# Mutating a minibinder against a DUF4399 domain-containing protein

The target is a DUF4399 domain-containing protein from Limnohabitans sp.

Target sequence: MMNISAATVLLAATGFASTALAQTGSVKLVSPIDGAMLDAPGPIQVVYEVVSGPKVDHVHLYVDGKETAVLREARGTHNLKPLSSGAHEVCIKAVTRAHVPTGLEQCNKITVQ

Starting binder, 70 residues: NSDMSVEEPLRKYLRQRRDWTTQRIRRLRQELRRMERAGMGDGGNAAYREAARKLQVAQRERRSVRAQLA

Predicted structure:
């Protein structure tokens, strides 16, 4: 009879990491999608959703590592200020009421032409 | 009413991007054709290369936007 699987099931305590993620909720950067190529000068709108976790109060918006907005709704839209041509990174990060990072985030890489 | 979906704002934005990229593709194609008729339509002409590059980007964006709207 097999059973390497028993040890694997225990070491698939990768489930251990998965369990932690399941308790935190999630964030979703719905638009712009990852890998988007966006032709300037058209407006760029961020569309986002947050699935609440125990500590999630709101999200912060980052462009190229700099915070550019605080977004108080669990879901909504936000127009970006004009971006230079080239590669950019857009992230949303969920925080507590005290502005402490929760670890819930999504970053998409885009190219602006 | 408790509908807080972002689907409608997203689709409105995507339709705007689709329409904008459609107009841009038309203008870039016209520009490329104009240069071709003038004997300036090849890879040695920097303006031609740049317009062709912009066209590819606009076309890729429109395809992506159309896929998201489907």
């Amino acid at each position: 009879m097999m059973n390497i699987s028993a040890a694997t099931v225990l070491l698939a305590a990768t489930g251990f990491a998965s369990t932690a993620l399941a308790q935190t909720g999630s964030v979703k950067l719905v638009s712009p999608i990852d890998g988007a190529m966006l032709d300037a000068p058209g407006p760029i709108q961020v569309v986002y959703e947050v699935v609440s976790g125990p500590k999630v109060d709101h999200v912060h918006l980052y462009v190229d590592g700099k915070e550019t907005a605080v977004l108080r709704e669990a879901r909504g839209t936000h127009n970006l200020k004009p971006l230079s041509s080239g590669a950019h990174e857009v992230c949303i990060k969920a925080v507590t009421r005290a502005h402490v990072p929760t670890g819930l985030e999504q970053c998409n890489k885009i190219t602006v032409q | 009413n408790s509908d807080m979906s972002v689907e409608e704002p997203l689709r409105k934005y995507l339709r705007q991007r689709r329409d904008w990229t459609t107009q841009r593709i038309r203008r870039l194609r016209q520009e490329l054709r104009r240069m071709e008729r003038a004997g300036m339509g090849d890879g040695g002409n920097a303006a031609y290369r740049e317009a062709a590059r912009k066209l590819q980007v606009a076309q890729r964006e429109r395809r992506s936007v159309r896929a998201q709207l489907a």

All structures and binding changes described here are computed predictions, not measurements.

1. Carrying V6A and R17H, the binder is predicted to attach less firmly than the starting design. Binder V6 packs on target V47, E49 and R75, while R17 hydrogen-bonds to the target backbone at D39, G42 and P43. Both replacements have less reach, and the candidate cannot be placed reliably, so either may be responsible.

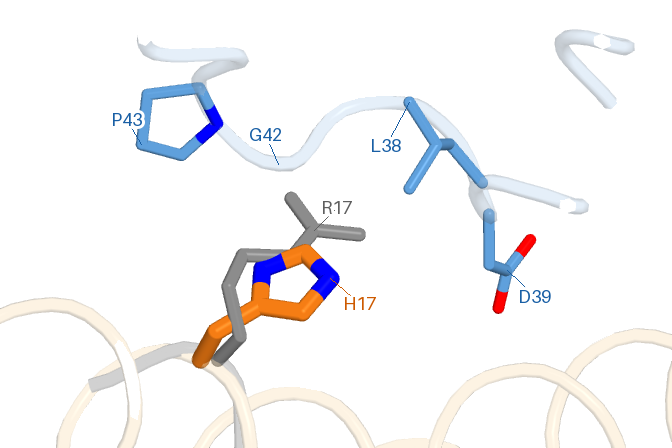
R17H, laid onto the earlier pose near target D39, G42 and P43, with the old side chain gray, the new one orange and target residues blue. Only one of the repeated predictions is pictured each time, with dashes for its possible hydrogen bonds; the text counts only contacts that most of the models share.

2. Bearing E61R, the binder is expected to bind less strongly. E61, on the second helix, packs on target L38 and hydrogen-bonds to the D39 backbone. Arginine gives no dependable pose, plausibly because it is longer and cannot accept a hydrogen bond as a carboxylate does.

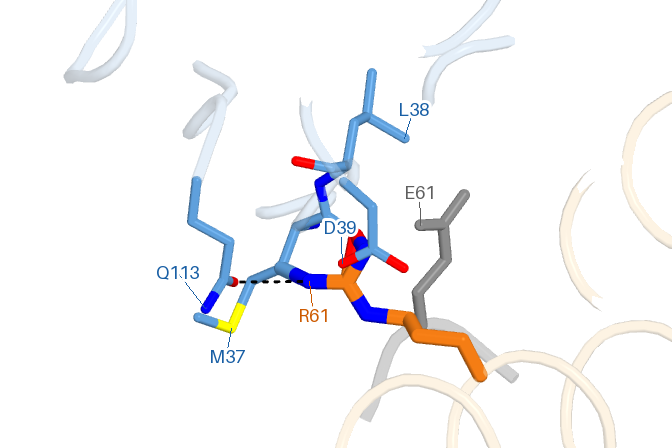
E61R beside target L38 and D39.

3. With Y13H and A58Y, the modelled association seems to deteriorate. Binder Y13 lies against target I44 and Q45, whereas A58 only grazes D39. The pose becomes uncertain; a smaller ring at 13 or crowding at 58 could explain it.

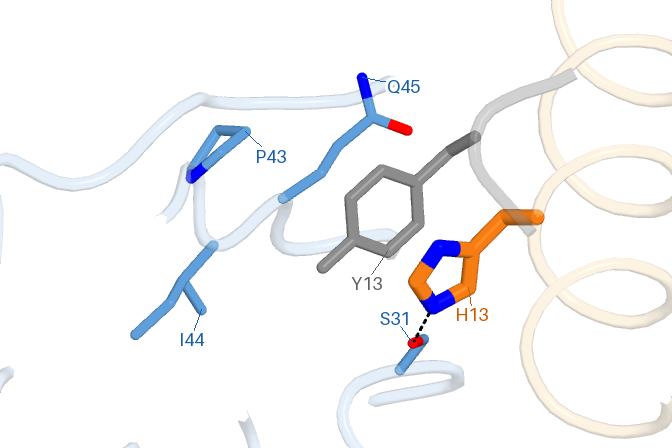
Y13H beside target I44 and Q45.

4. Against the running best, still the starting design, P9M and R60E are predicted to make a better binder. P9 only brushes target T77, but methionine lies along the strand at R75, G76 and T77. Position 60 goes from a marginal touch on target M37 to no steady contact. The new packing, and perhaps removing a proline from the first helix, suggest M9 as the cause, though it is not tested alone. Both mutations carry forward.

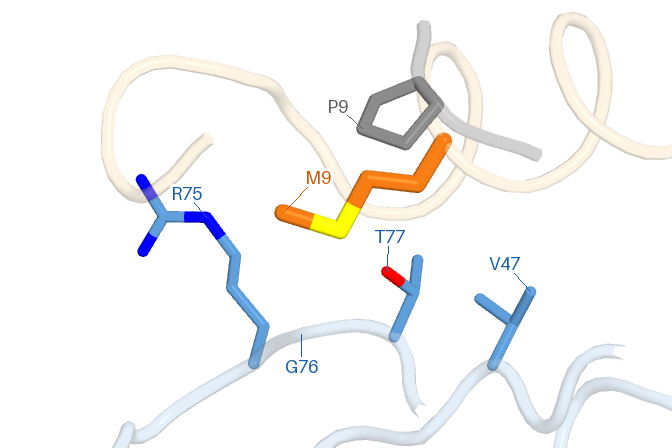
P9M beside target R75, G76 and T77.

5. Carrying V6F and M9F, the binder should attach far less firmly, by prediction. V6 now sits against target V30, E49 and R75, next to the M9 patch. No convincing complex emerges, perhaps because rigid rings cannot fit where valine and a flexible methionine do.

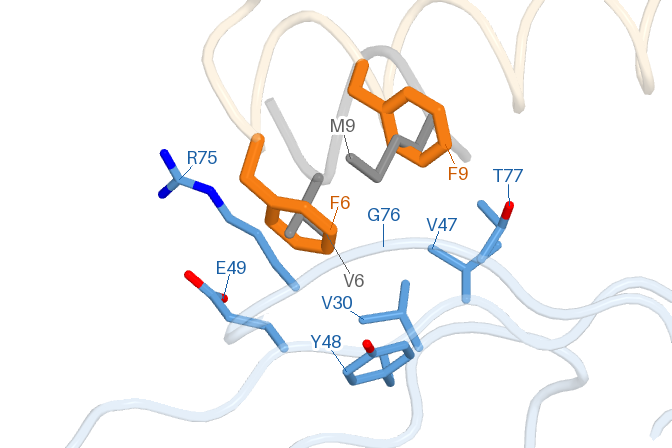
V6F and M9F near target V30, E49, R75, G76 and T77.

6. Bearing L10F and Y13F, the binder is computed to bind much less strongly. L10 packs on target V30, and in the running best Y13 adds a hydrogen bond to the Q45 backbone. The candidate enlarges the first residue and strips the hydroxyl from the second, and either might cause its uncertain placement.

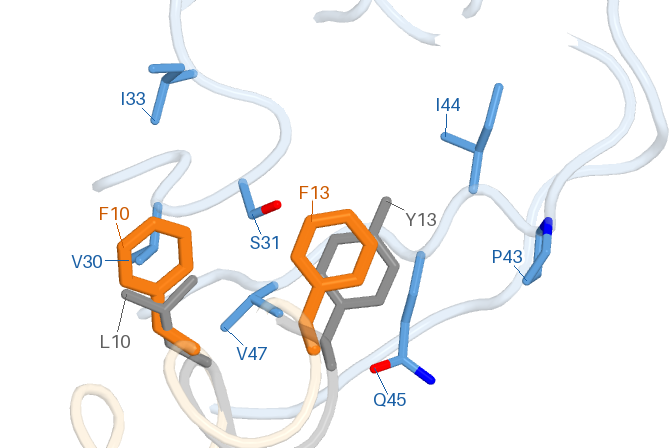
L10F and Y13F near target V30, I44 and Q45.

7. With W20F and R24K, the predicted association weakens. Lysine keeps what R24 has: packing and a salt bridge with target D39, and a hydrogen bond to the A40 backbone. W20 covers target D39, P41 and G42, but phenylalanine reaches only P41. That lost coverage is the likelier cause, even though binder Y13 gains a bond to the P43 backbone and Q68 packs on target I33.

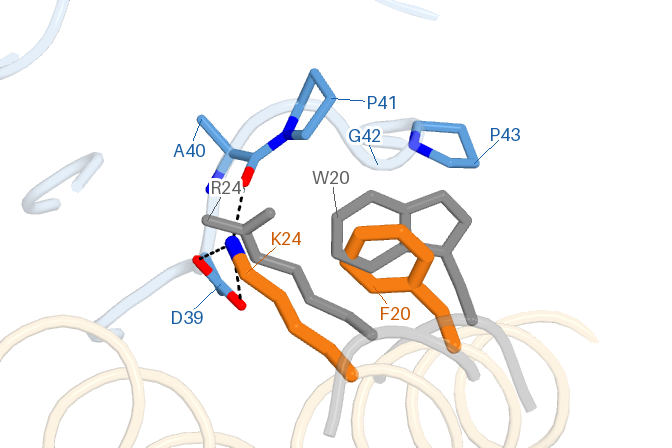
W20F and R24K along target D39, A40, P41 and G42.

8. Against the running best, W20L and R24M are predicted to leave a far poorer binder, with no trustworthy pose. These mutations remove both the broad ring over the target's P41 loop and the charge paired with D39. Hydrophobic side chains alone apparently cannot stand in for them.

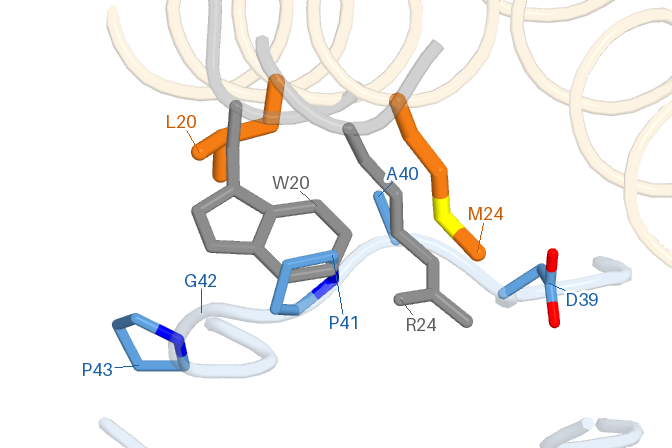
W20L and R24M along target D39, P41 and G42.

9. Carrying S5T, the binder is expected to attach about as firmly as before. In the binder's N-terminal loop, serine and threonine alike only skim target R75, so the extra methyl seems to have little to do. The running best keeps S5.

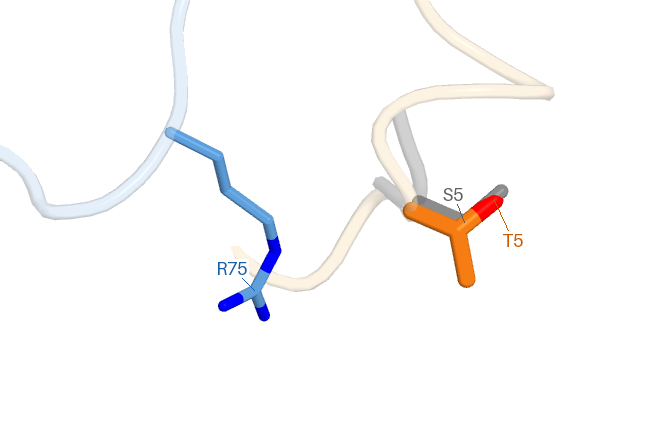
S5T near target R75.

10. Bearing M9N and E61Q, the binder is predicted to bind far less strongly, and its placement is unresolved. Asparagine is shorter and more polar than the methionine lying on target R75 to T77. Glutamine keeps the shape of E61 but loses its charge beside the D39 backbone, so both ends of the interface may suffer.

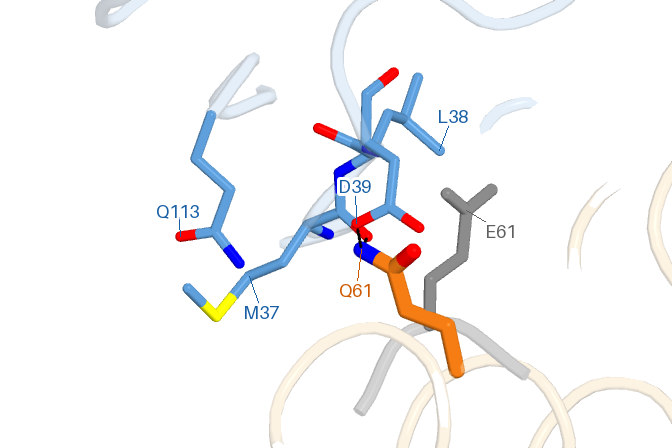
E61Q beside target L38 and D39.

11. With L10I and R24I, the computed association deteriorates sharply. Isoleucine changes the shape that binder position 10 presents to target V30, and at 24 it cannot form the salt bridge with D39. There is no reliable pose from which to apportion the effect.

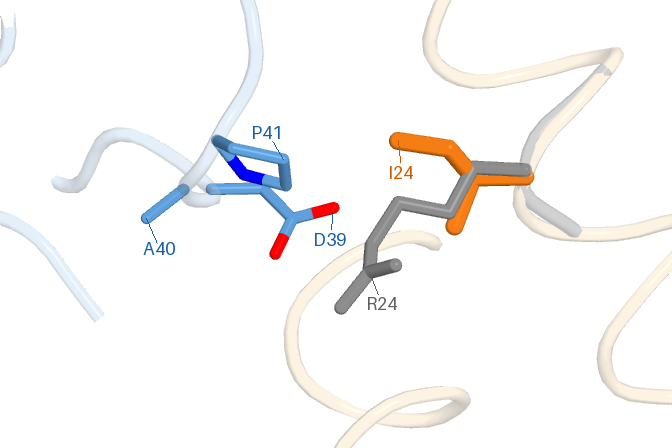
R24I, laid onto the earlier pose near target D39 and A40.

12. Against the running best, R24D is predicted to make a much poorer binder. This mutation isolates position 24, replacing the positive partner of target D39 with a short, like-charged side chain. The complex is no longer well defined, consistent with a lost salt bridge and added repulsion.

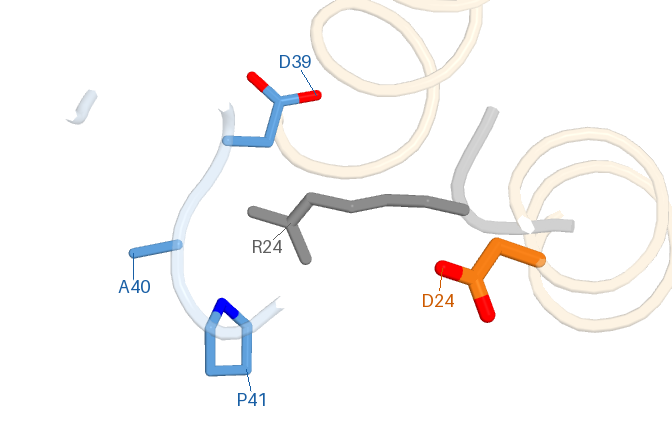
R24D near target D39 and A40.

13. Carrying V57Y and E60R, the binder is predicted to attach more firmly. Tyrosine packs on target D39 and Q113, as valine does, but with a larger side chain, and the restored R60 packs on M37 where glutamate has no steady contact. Binder R17 and E61 gain bonds to the A40 backbone, while R17 loses hold of G42 and W20 of D39. The second helix may be better seated, though neither mutation can be credited separately. Both enter the running best.

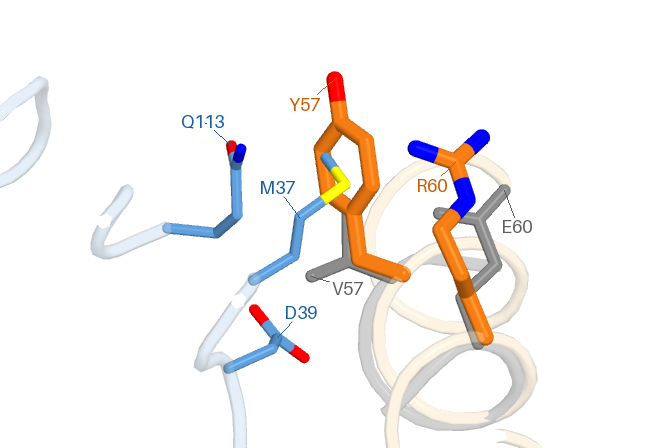
V57Y and E60R near target M37, D39 and Q113.

14. Bearing S5T in this new background, the binder is expected to bind with roughly unchanged strength. Position 5 again only grazes target R75. Binder Y57 picks up packing on M37 to no evident benefit, and the mutation is left behind.

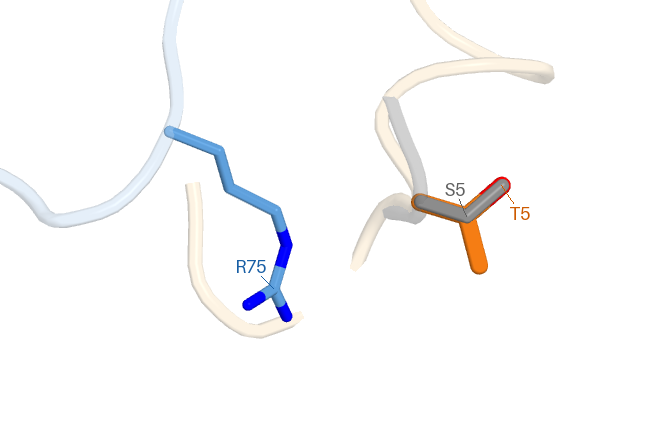
S5T beside target R75.

15. With E61D, the predicted association improves. Aspartate keeps the hydrogen bond to the target's D39 backbone and packs on D39, giving up L38 and the A40 bond. Binder Y13 gains a bond to the P43 backbone, and R17 trades its A40 bond for one to D39 and regains G42; V6 loses R75 and Y57 loses D39. The shorter carboxylate may let this target loop settle better between the helices, though the mixed contacts do not prove it. D61 carries forward.

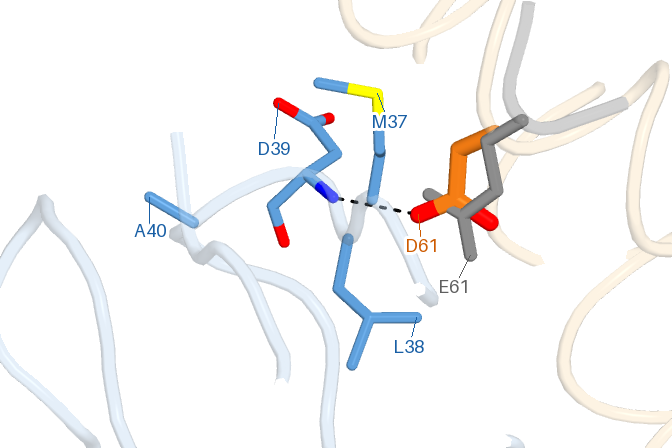
E61D beside target L38, D39 and A40.

16. Against the running best, D3S is predicted to leave binding essentially unchanged. Binder D3 makes only glancing contact with target R75, and serine makes no steady contact at all. The charge seems to contribute little, and D3 stays.

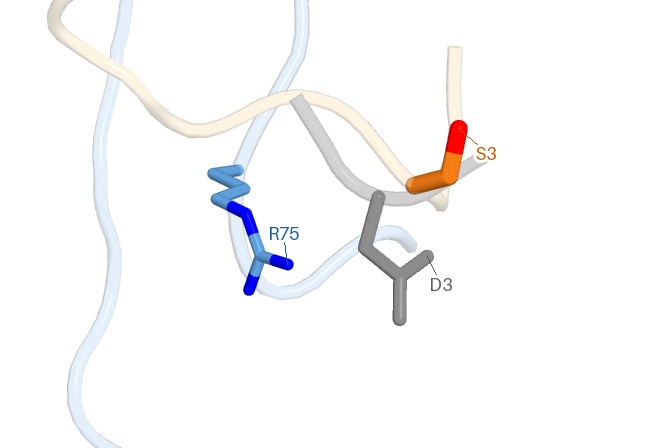
D3S near target R75.

17. Carrying Y13F and R60W, the binder is computed to attach far less firmly. Phenylalanine still packs on target Q45, but loses I44 and the hydrogen bonds to the P43 and Q45 backbone. Tryptophan keeps M37 but drops the bond that R60 now makes to Q113. These polar losses probably outweigh binder V6 regaining R75.

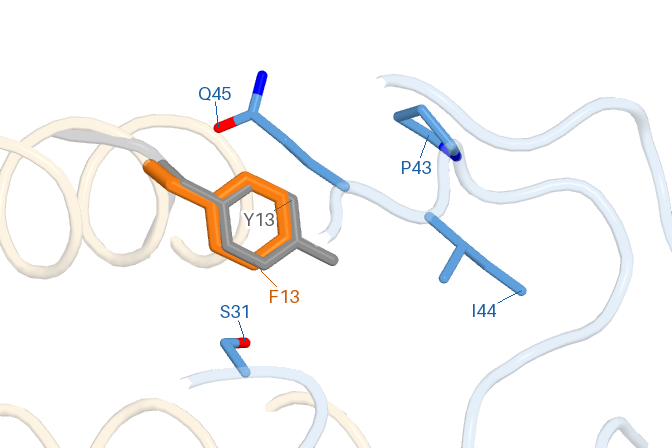
Y13F beside target P43, I44 and Q45.

18. Bearing D3K and Y13F, the binder is predicted to bind less strongly. Position 3 stays marginal to target R75, while F13 again retains only Q45 packing; binder V6 regains R75 and R17 loses G42. The missing hydroxyl is the likelier cause, and the milder drop hints that R60W adds its own cost in candidate 17.

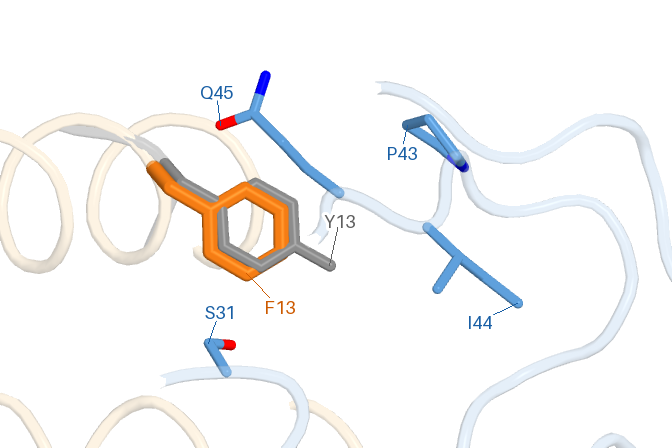
Y13F near target P43, I44 and Q45.

The best design overall is candidate 15, which differs from the start by P9M, V57Y and E61D. It has a confidently modelled interface and is predicted to bind far better than the starting design.

Final sequence: NSDMSVEEMLRKYLRQRRDWTTQRIRRLRQELRRMERAGMGDGGNAAYREAARKLQYAQRDRRSVRAQLA

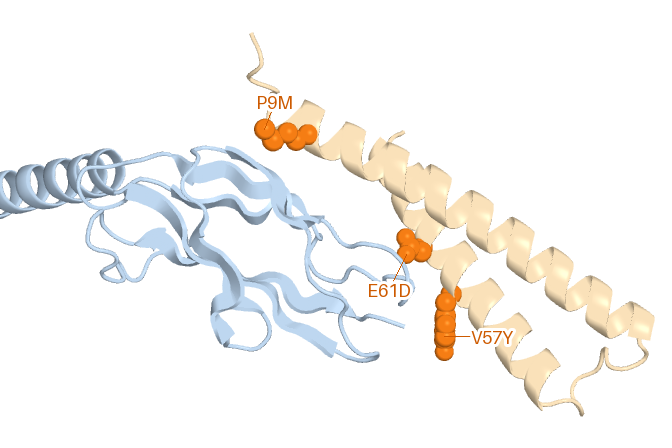
The final complex, with the target pale blue, the binder pale orange and the side chains that differ from the start as orange spheres.

The predictions favor a binder that holds the target's loop around D39 from both helices. On the first, that means a positive side chain at 24 for the D39 salt bridge, a broad tryptophan at 20 over P41 and G42, and R17 and the Y13 hydroxyl bonding to exposed target backbone. On the second, they favor a short carboxylate at 61 against the D39 backbone, with Y57 and R60 meeting target Q113 and R60 also packing on M37. Against the target's strands, they favor aliphatic packing from V6, M9 and L10, while binder positions 3 and 5 appear to matter little.

The clearest things to avoid are charge reversals at 24 and 61, each predicted to weaken binding on its own. Paired mutations also argue, less directly, against aromatic rings at 6, 9 and 10, a smaller side chain at 20, an uncharged one at 24, and removing the hydroxyl at 13.